Substitutions in a nanobody directed at a DUF7884 domain-containing protein

The target was a DUF7884 domain-containing protein from Bacteria candidate phyla, possibly a single domain of it: MGISAQRAVPILRRLFGHLPSGVAFRLWDGAPVTLGAGAPACTVVLHRPETFSRLVRDPSPLNFAEAYVEGDIDIEGDLFAAMRLANSIEDLRVSFVDRVRILLALVRG

The starting binder was this nanobody, numbered sequentially along the chain: EVQLVESGGGLVQAGESLRLSCAASGSTSIILFTGWYRQPPGKQREGVAAINFRGSTSYAESVKGRFAISKANAKNTVYLQMNSLRPEDTAVYYCKVWIAPRWYWGQGTQVTVSS

The predicted pose of the binder on its target:
């Protein structure tokens, strides 16, 4: 079973909440989520919870690119911002505690 | 190895047009994003136009309505049509492509617009 959108919001906030530029998500229940310090230049649309789980477990530009090609993710808005976001996913770093917390949330979902 | 070749630059008069090309060779993988960037003399490099593999586009405000980005997937080539050129469009133009997981830059082509 896939993680609920409500449970995905805290994970997204921990991963992207400190970015100096803003980013928006639209989750599989339609809920909008705005993160980061600035006004969002693009919106990442996540159609299915399974796609979210795969990307959290392997936050690489290749995994993101495959999801985008397959149509599991859509990107709306400024393509330059989207290109920067794709590159930034590989550089994402989380503490050991946060990583464990994220994995437990995926198992519970 | 992936190689990018920009072409189509040159010297033109204000109001004229140029068409830049960016051809990618050495890869069979899909190009997911292509962006044209420019570096005017003495200024920082800036984004100009971008296109993704589905054909959606984005433009810098300063070029909207004058520049058009397009692609020919069969040729693995992206084009930038630059119309109604102005002296402030003078810059070295670079293409940048994302063939996951890597970004590649072209070597640049000079565009000079005289008044």
């Amino acid at each position: 079973m896939g993680i609920s959108a409500q449970r995905a919001v805290p994970i997204l906030r921990r991963l992207f909440g400190h970015l100096p530029s803003g980013v928006a998500f639209r989750l599989w229940d339609g809920a909008p989520v705005t993160l980061g310090a600035g006004a969002p230049a693009c919106t990442v649309v996540l159609h299915r919870p399974e796609t979210f789980s795969r990307l959290v477990r392997d936050p690489s530009p290749l995994n993101f690119a495959e999801a985008y090609v397959e149509g599991d993710i859509d990107i709306e808005g400024d393509l330059f911002a989207a290109m920067r976001l794709a590159n930034s996913i590989e550089d994402l770093r989380v503490s050991f505690v946060d990583r464990v917390r994220i994995l437990l949330a995926l198992v519970r979902g | 190895e992936v190689q990018l070749v920009e072409s189509g630059g040159g010297l033109v008069q204000a109001g004229e047009s140029l068409r830049l090309s960016c051809a990618a060779s050495g890869s069979t993988s899909i190009i997911l994003f292509t962006g044209w960037y420019r570096q005017p003399p003495g200024k920082q490099r800036e984004g100009v136009a971008a296109i993704n593999f589905r054909g959606s586009t984005s433009y810098a405000e300063s070029v909207k309505g004058r520049f058009a980005i397009s692609k020919a997937n069969a040729k693995n080539t992206v084009y930038l049509q630059m119309n109604s050129l102005r002296p402030e469009d003078t810059a070295v133009y670079y293409c940048k492509v994302w063939i996951a997981p890597r970004w590649y830059w072209g070597q640049g082509t000079q565009v000079t617009v005289s008044s």

All structures and changes in binding described here were predicted by a computational model, and none was measured.

The first step was A100G, in the binder's CDR3. Against the target, this variant was predicted to perform on par with the starting design. Ala100 had only grazed target Pro61 and Ala65, and Gly100 grazed Leu62 and Ala65, while binder Pro101 came to rest on Pro61. The lost methyl group had apparently contributed little, and the starting design remained the current lead.

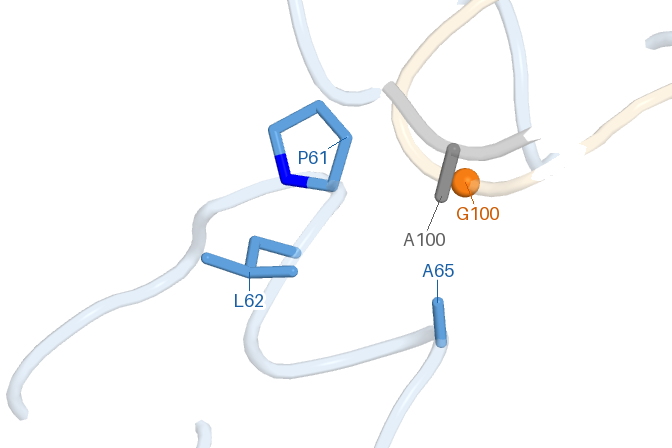
A100G beside target Pro61, Leu62 and Ala65, with the old side chain in gray, the new one in orange and target residues in blue. Here and below, any dashes link polar atoms that lie close in one sampled model; the description keeps to bonds found in a majority of the models.

When L32H was introduced into CDR1, predicted binding declined. Leu32 had packed against Ala65 and Val69, two nonpolar residues in a helical part of the target, and His32 kept only the Val69 contact. A flat, polar imidazole ring was probably a poor match for this aliphatic patch. The substitution was dropped.

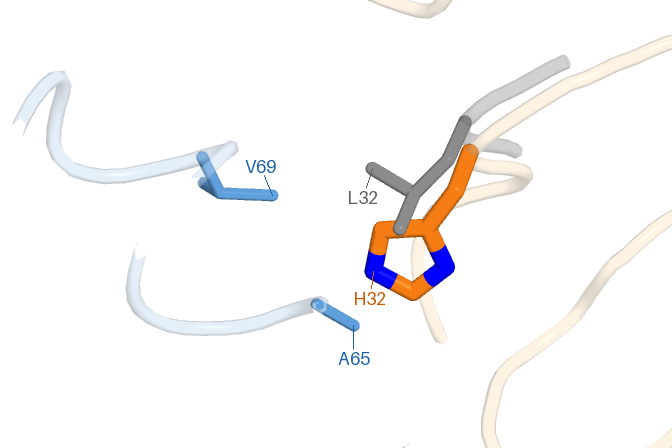
L32H with target Ala65 and Val69.

Per the model, W103F in CDR3 enhanced recognition of the target. Trp103 had lain against target Met83 and Asn87 and formed a hydrogen bond to Asn87. Phe103 gave up that bond but retained both packing contacts and added Ala86. The smaller ring may have settled more closely onto the helix, more than repaying the lost polar interaction. This variant became the current lead.

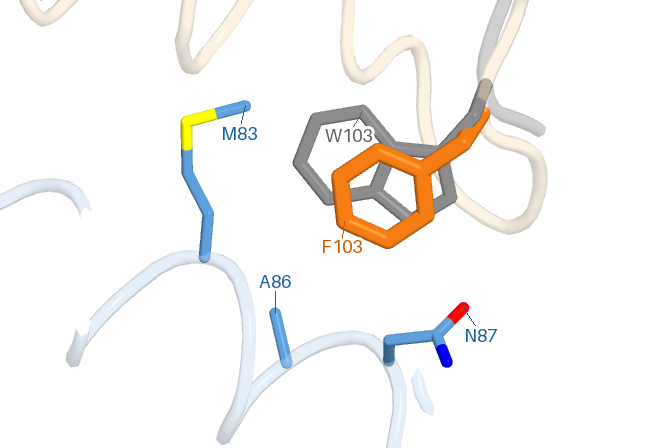
W103F with target Met83, Ala86 and Asn87.

The CDR3 variant P101G showed parity with the current lead in predicted affinity. Pro101 had been in marginal contact with target Pro61 and Glu90, and Gly101 was similarly loose against those two, Leu62 and Ala65. Elsewhere, binder Ser58 gained a hydrogen bond to Asp78 and contact with Phe80, the backbone of Phe103 bonded to Glu90, and Phe33 lost contact with Leu79. These shifts brought no net benefit, and proline was retained.

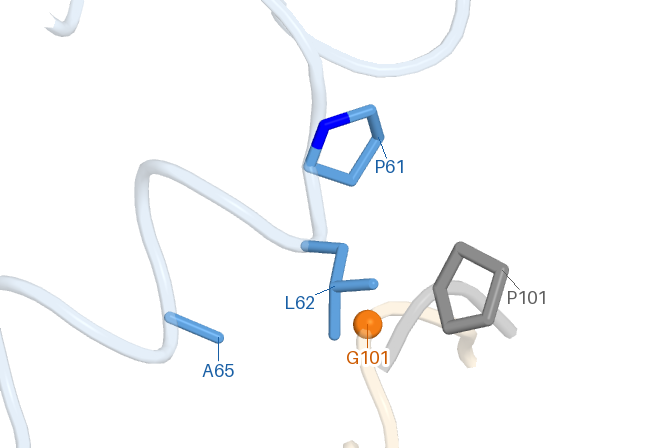
P101G with target Pro61, Leu62 and Ala65.

The next step was R54Y, in CDR2. Relative to the current lead, it lowered the computed affinity. Arg54 had been hydrogen-bonded to the backbone of target Tyr68. Tyr54 bonded to the backbones of both Tyr68 and Val69 and also packed on Tyr68, but the neighboring binder residue Phe53 lost its own contact with Tyr68. The new ring may have gained its place at the expense of a more useful one, and it was not kept.

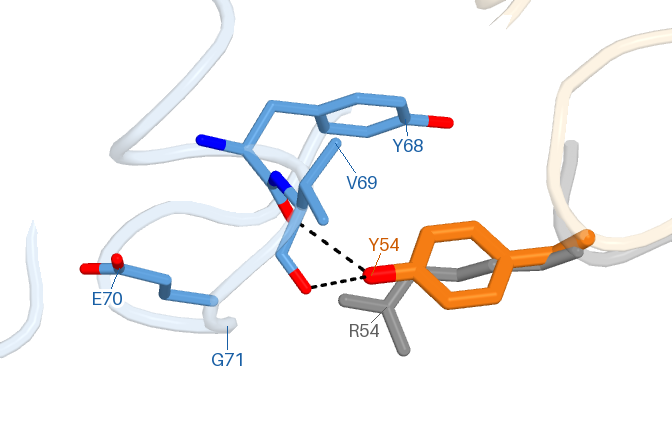
R54Y with target Tyr68, Val69, Glu70 and Gly71.

Following R54A, the target was expected to be bound less well than by the current lead. Ala54 made no persistent contact with the target, so the hydrogen bond to the Tyr68 backbone disappeared with nothing in its place. Removing most of a long side chain could also have altered how the loop sat, and this step did not separate the two effects. Arg54 stayed.

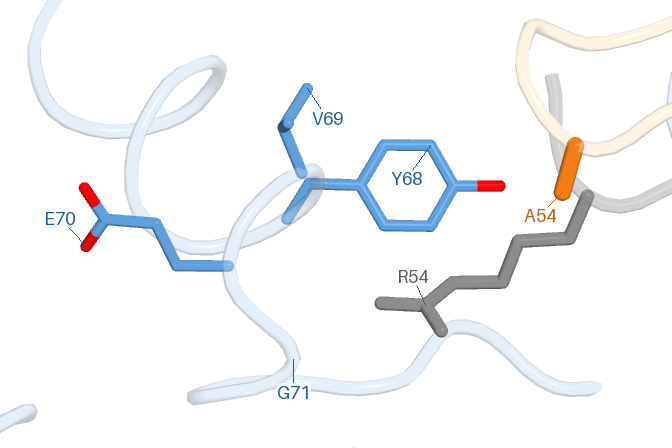
R54A with target Tyr68, Val69, Glu70 and Gly71.

Against the target, the L32T variant was predicted to do about as well as the current lead. Thr32 traded leucine's contacts with target Ala65 and Val69 for one with Tyr68, and binder Phe33 came away from Leu79. A short, beta-branched side chain thus seemed able to find a different footing in CDR1, even with a hydroxyl group. The exchange was roughly even and was not carried forward.

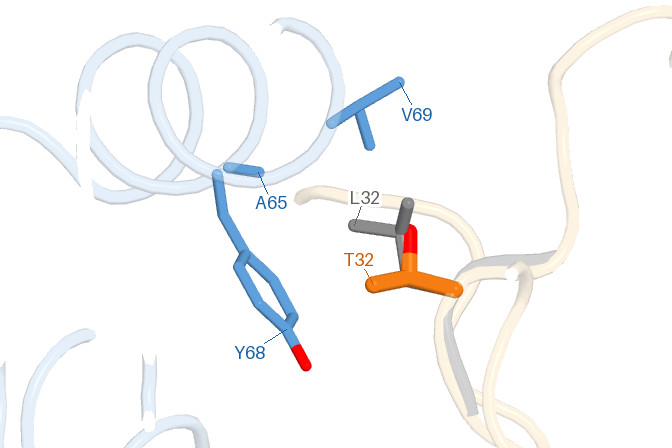
L32T with target Ala65, Tyr68 and Val69.

With R54L introduced into the current lead, modelled binding held steady. Like alanine, Leu54 had no lasting target contact and lacked the bond to the Tyr68 backbone, and binder Phe33 again left Leu79. That hydrogen bond therefore appeared dispensable, and its loss alone could not account for the alanine result. The contacts did not explain why leucine was tolerated where alanine was not. The current lead was unchanged.

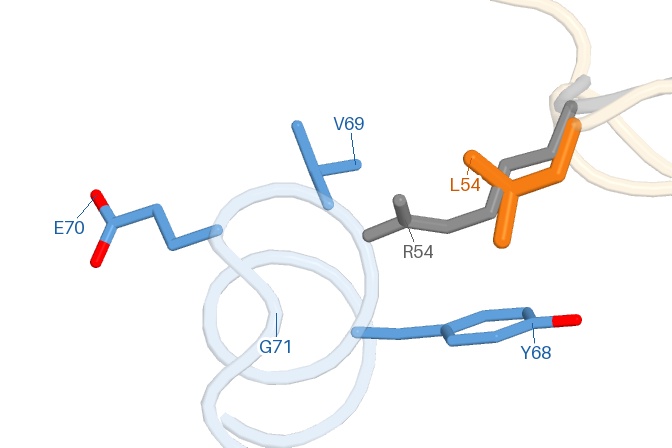
R54L with target Tyr68, Val69, Glu70 and Gly71.

According to the model, S58I in CDR2 severely impaired recognition of the target. Ser58 had both packed against target Leu79 and hydrogen-bonded to its backbone. Ile58 touched more residues, namely Asp78, Leu79 and Phe80, but lost the hydrogen bond, and binder Phe33 lost its Leu79 contact. Placing a bulky hydrocarbon against a polar backbone group and an acidic loop residue probably cost far more than the added packing returned. Serine was kept.

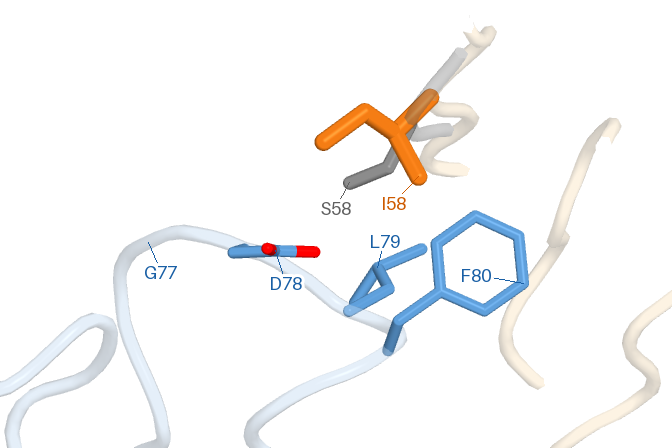
S58I with target Gly77, Asp78, Leu79 and Phe80.

Variant I51T, also in CDR2, gave neither gain nor loss in predicted affinity. Both the old and the new side chain merely brushed target Leu79. Binder Ser58 picked up contact with Phe80, while Phe33 lost contact with Leu79. Position 51 seemed too peripheral for the added polarity to matter, and Ile51 remained.

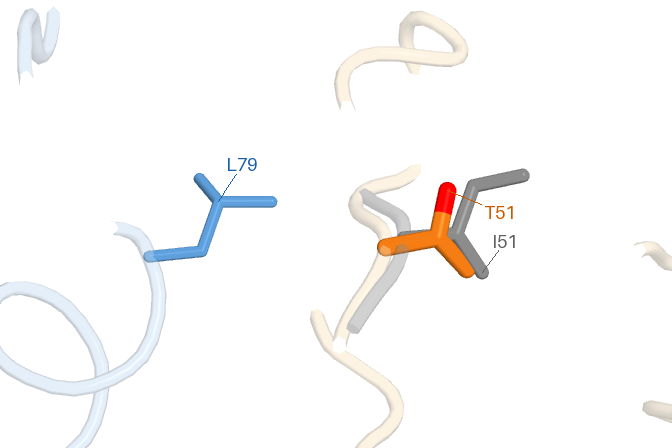
I51T with target Leu79.

Next came L32V, which raised the computed affinity relative to the current lead. As threonine had, Val32 left target Ala65 and Val69 and packed on Tyr68, and binder Phe33 lost Leu79. This time, however, binder Ile30 took up contact with Val69, so CDR1 covered both Tyr68 and Val69. Valine has nearly the shape of threonine with a methyl in place of the hydroxyl, which suggested that the spot favored a compact, wholly nonpolar group. The design carrying W103F and L32V became the current lead.

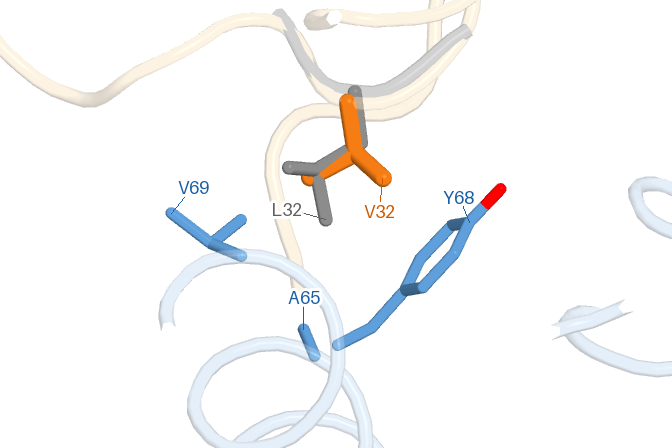
L32V with target Ala65, Tyr68 and Val69.

After R102K in CDR3, the target was predicted to be bound as well as by the current lead. Arg102 had no consistent contact with the target, and Lys102 only just reached Glu90. The substitution preserved the positive charge, and so slight an approach to the acidic residue apparently added nothing. It was not adopted.

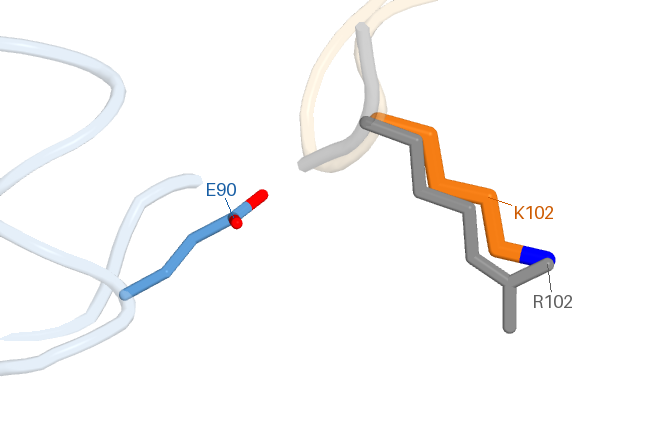
R102K with target Glu90.

The CDR2 variant F53I performed far worse against the target than the current lead in the predictions. Ile53 still packed on target Tyr68 and Val69, as Phe53 had, and binder Arg54 and Ser58 even gained contacts with Tyr68 and Phe80, respectively. The contacts alone did not explain the drop. One possibility was that a broad aromatic ring fitted against Tyr68 in a way a branched aliphatic group could not. Phe53 was retained.

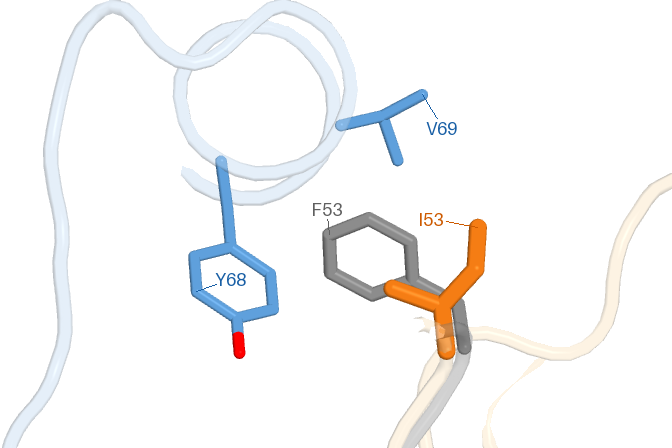
F53I with target Tyr68 and Val69.

When A50N was introduced into CDR2, predicted binding fell sharply. Ala50 had sat against target Leu79 and Phe80, whereas with Asn50 the model could not place the binder on the target with confidence, so no new contacts could be assigned. A larger, polar amide probably had neither room nor hydrogen-bonding partners against these two hydrophobic residues. The variant was discarded.

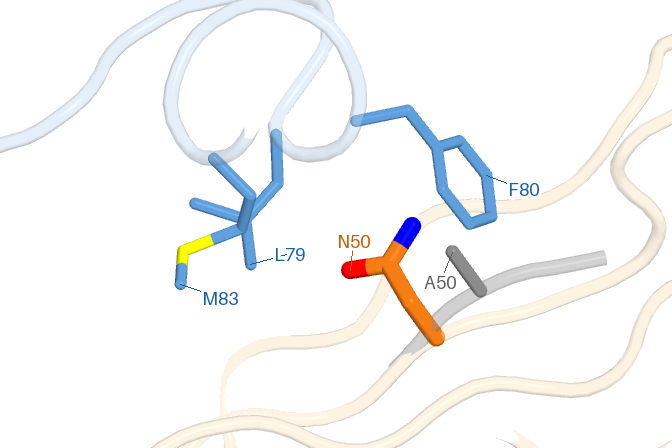
A50N with target Leu79, Phe80 and Met83.

Per the model, F53L weakened recognition of the target. Leu53 held on to target Val69 but lost Tyr68. The effect extended to the binder's CDR1, where Ile30 lost Val69 and Phe33 lost Tyr68, although Ser58 gained Phe80. Leucine did less harm than isoleucine, but both results pointed to a preference for an aromatic ring at position 53, and the current lead stood.

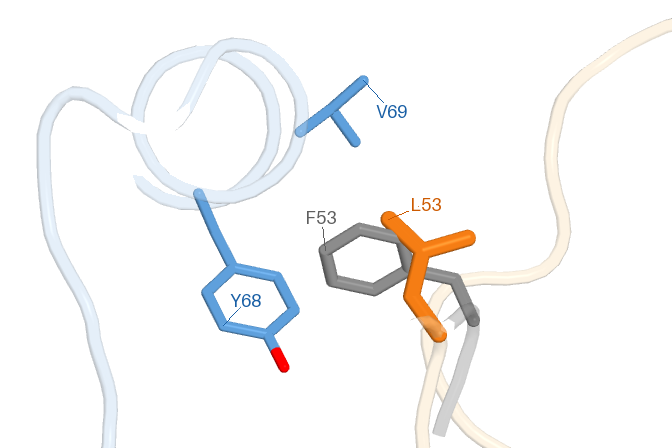
F53L with target Tyr68 and Val69.

For variant K96F, at the base of CDR3, the prediction was parity in affinity. Lys96 and Phe96 each packed on target Met83, suggesting that the hydrocarbon stem of lysine already supplied what a ring could offer there. Binder Ser58 gained contact with Phe80, and Phe103 lost contact with Ala86. Lysine stayed in place.

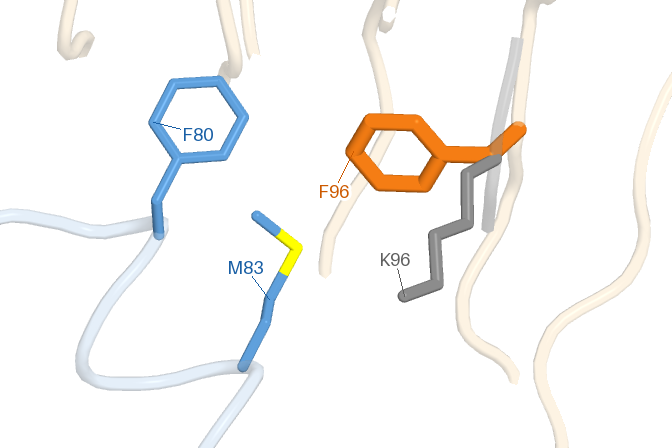
K96F with target Phe80 and Met83.

The following step, S56G in CDR2, neither raised nor lowered the computed affinity relative to the current lead. Ser56 and Gly56 were both only at the fringe of target Leu79, and no other contacts changed. Unlike Ser58, this serine had no hydrogen bond to the target to lose, which probably made its side chain expendable. The substitution was not carried forward.

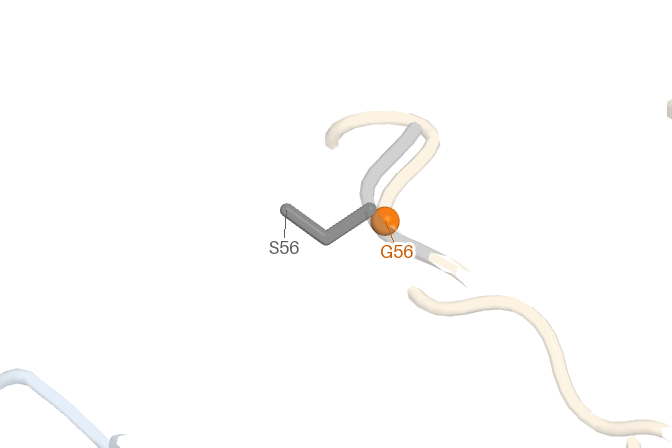
S56G, with no target residue near enough to be drawn.

Following F103L, the target was expected to be bound more weakly than by the current lead. Phe103 had spanned target Met83, Ala86 and Asn87, but Leu103 packed on Asn87 alone. Binder Pro101 also lost Pro61, while Ser58 gained Phe80. Leucine was hydrophobic but apparently too small to cover this stretch of helix, and it was rejected.

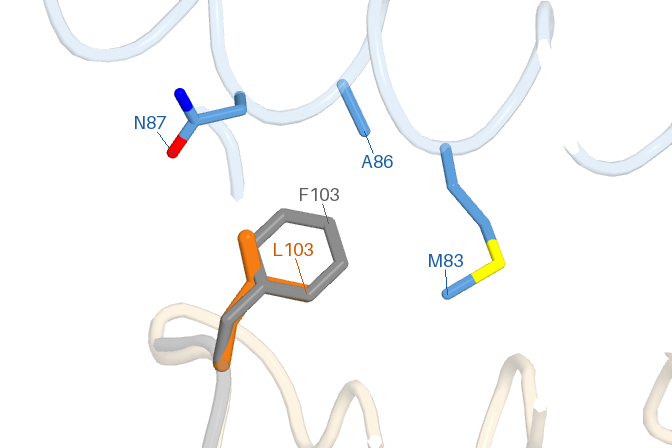
F103L with target Met83, Ala86 and Asn87.

Against the target, the F103V variant was predicted to perform worse than the current lead. Val103 lost target Met83 and Ala86 and made only glancing contact with Asn87, and a new contact between binder Ser58 and Phe80 did not compensate. Of the residues tried at position 103, phenylalanine seemed the best fit, with leucine and valine falling short and tryptophan missing Ala86. Phe103 was kept.

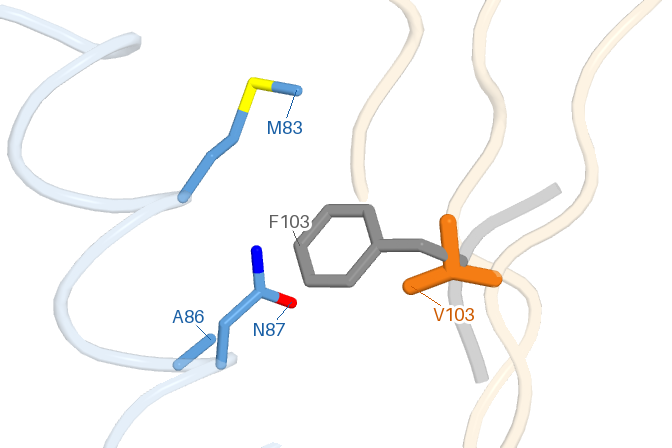
F103V with target Met83, Ala86 and Asn87.

The best design overall carried L32V and W103F. It was predicted to bind far better than the starting design, with moderate confidence in the modelled interface. Its sequence was: EVQLVESGGGLVQAGESLRLSCAASGSTSIIVFTGWYRQPPGKQREGVAAINFRGSTSYAESVKGRFAISKANAKNTVYLQMNSLRPEDTAVYYCKVWIAPRFYWGQGTQVTVSS

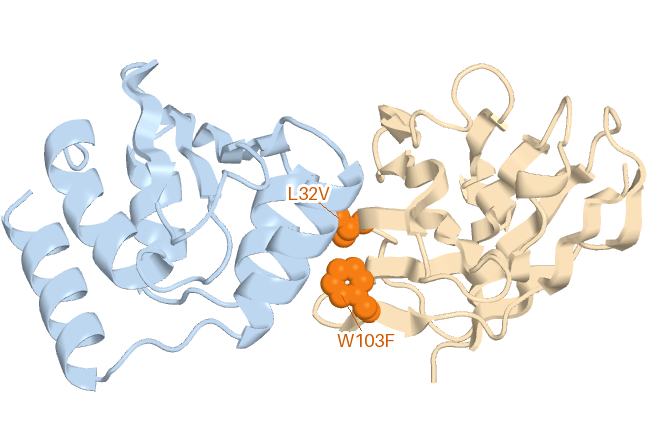
The final complex, with the target in pale blue, the binder in pale orange and the side chains that differ from the start as orange spheres.

Overall, the predictions favored a binder that covered the target's largely nonpolar helical surface with closely fitted side chains. Around target Tyr68 and Val69, they favored aromatic Phe53 and compact, nonpolar Val32, assisted by Ile30. Against Met83, Ala86 and Asn87 they favored Phe103, whose packing appeared to outweigh tryptophan's hydrogen bond. At Leu79 and Phe80 they favored small residues: Ala50 for the hydrophobic contact, and Ser58 for hydrogen bonds to the Leu79 backbone and, in the final model, Asp78.

Binder Phe33, Tyr37, Asn52 and Trp98 also carried the interface but were never varied. Arg54 bonded to the target's Tyr68 backbone and formed a salt bridge with Asp74 in the final model, although leucine served about as well. Positions 51, 56, 96 and 100 to 102 each tolerated the one substitution tried. The predictions disfavored a larger polar residue at 50, a bulky hydrophobe at 58, aliphatic replacements at 53 or 103, histidine at 32, and alanine or tyrosine at 54. Touching more target residues was no advantage in itself unless the side chain's size, shape and polarity suited the site.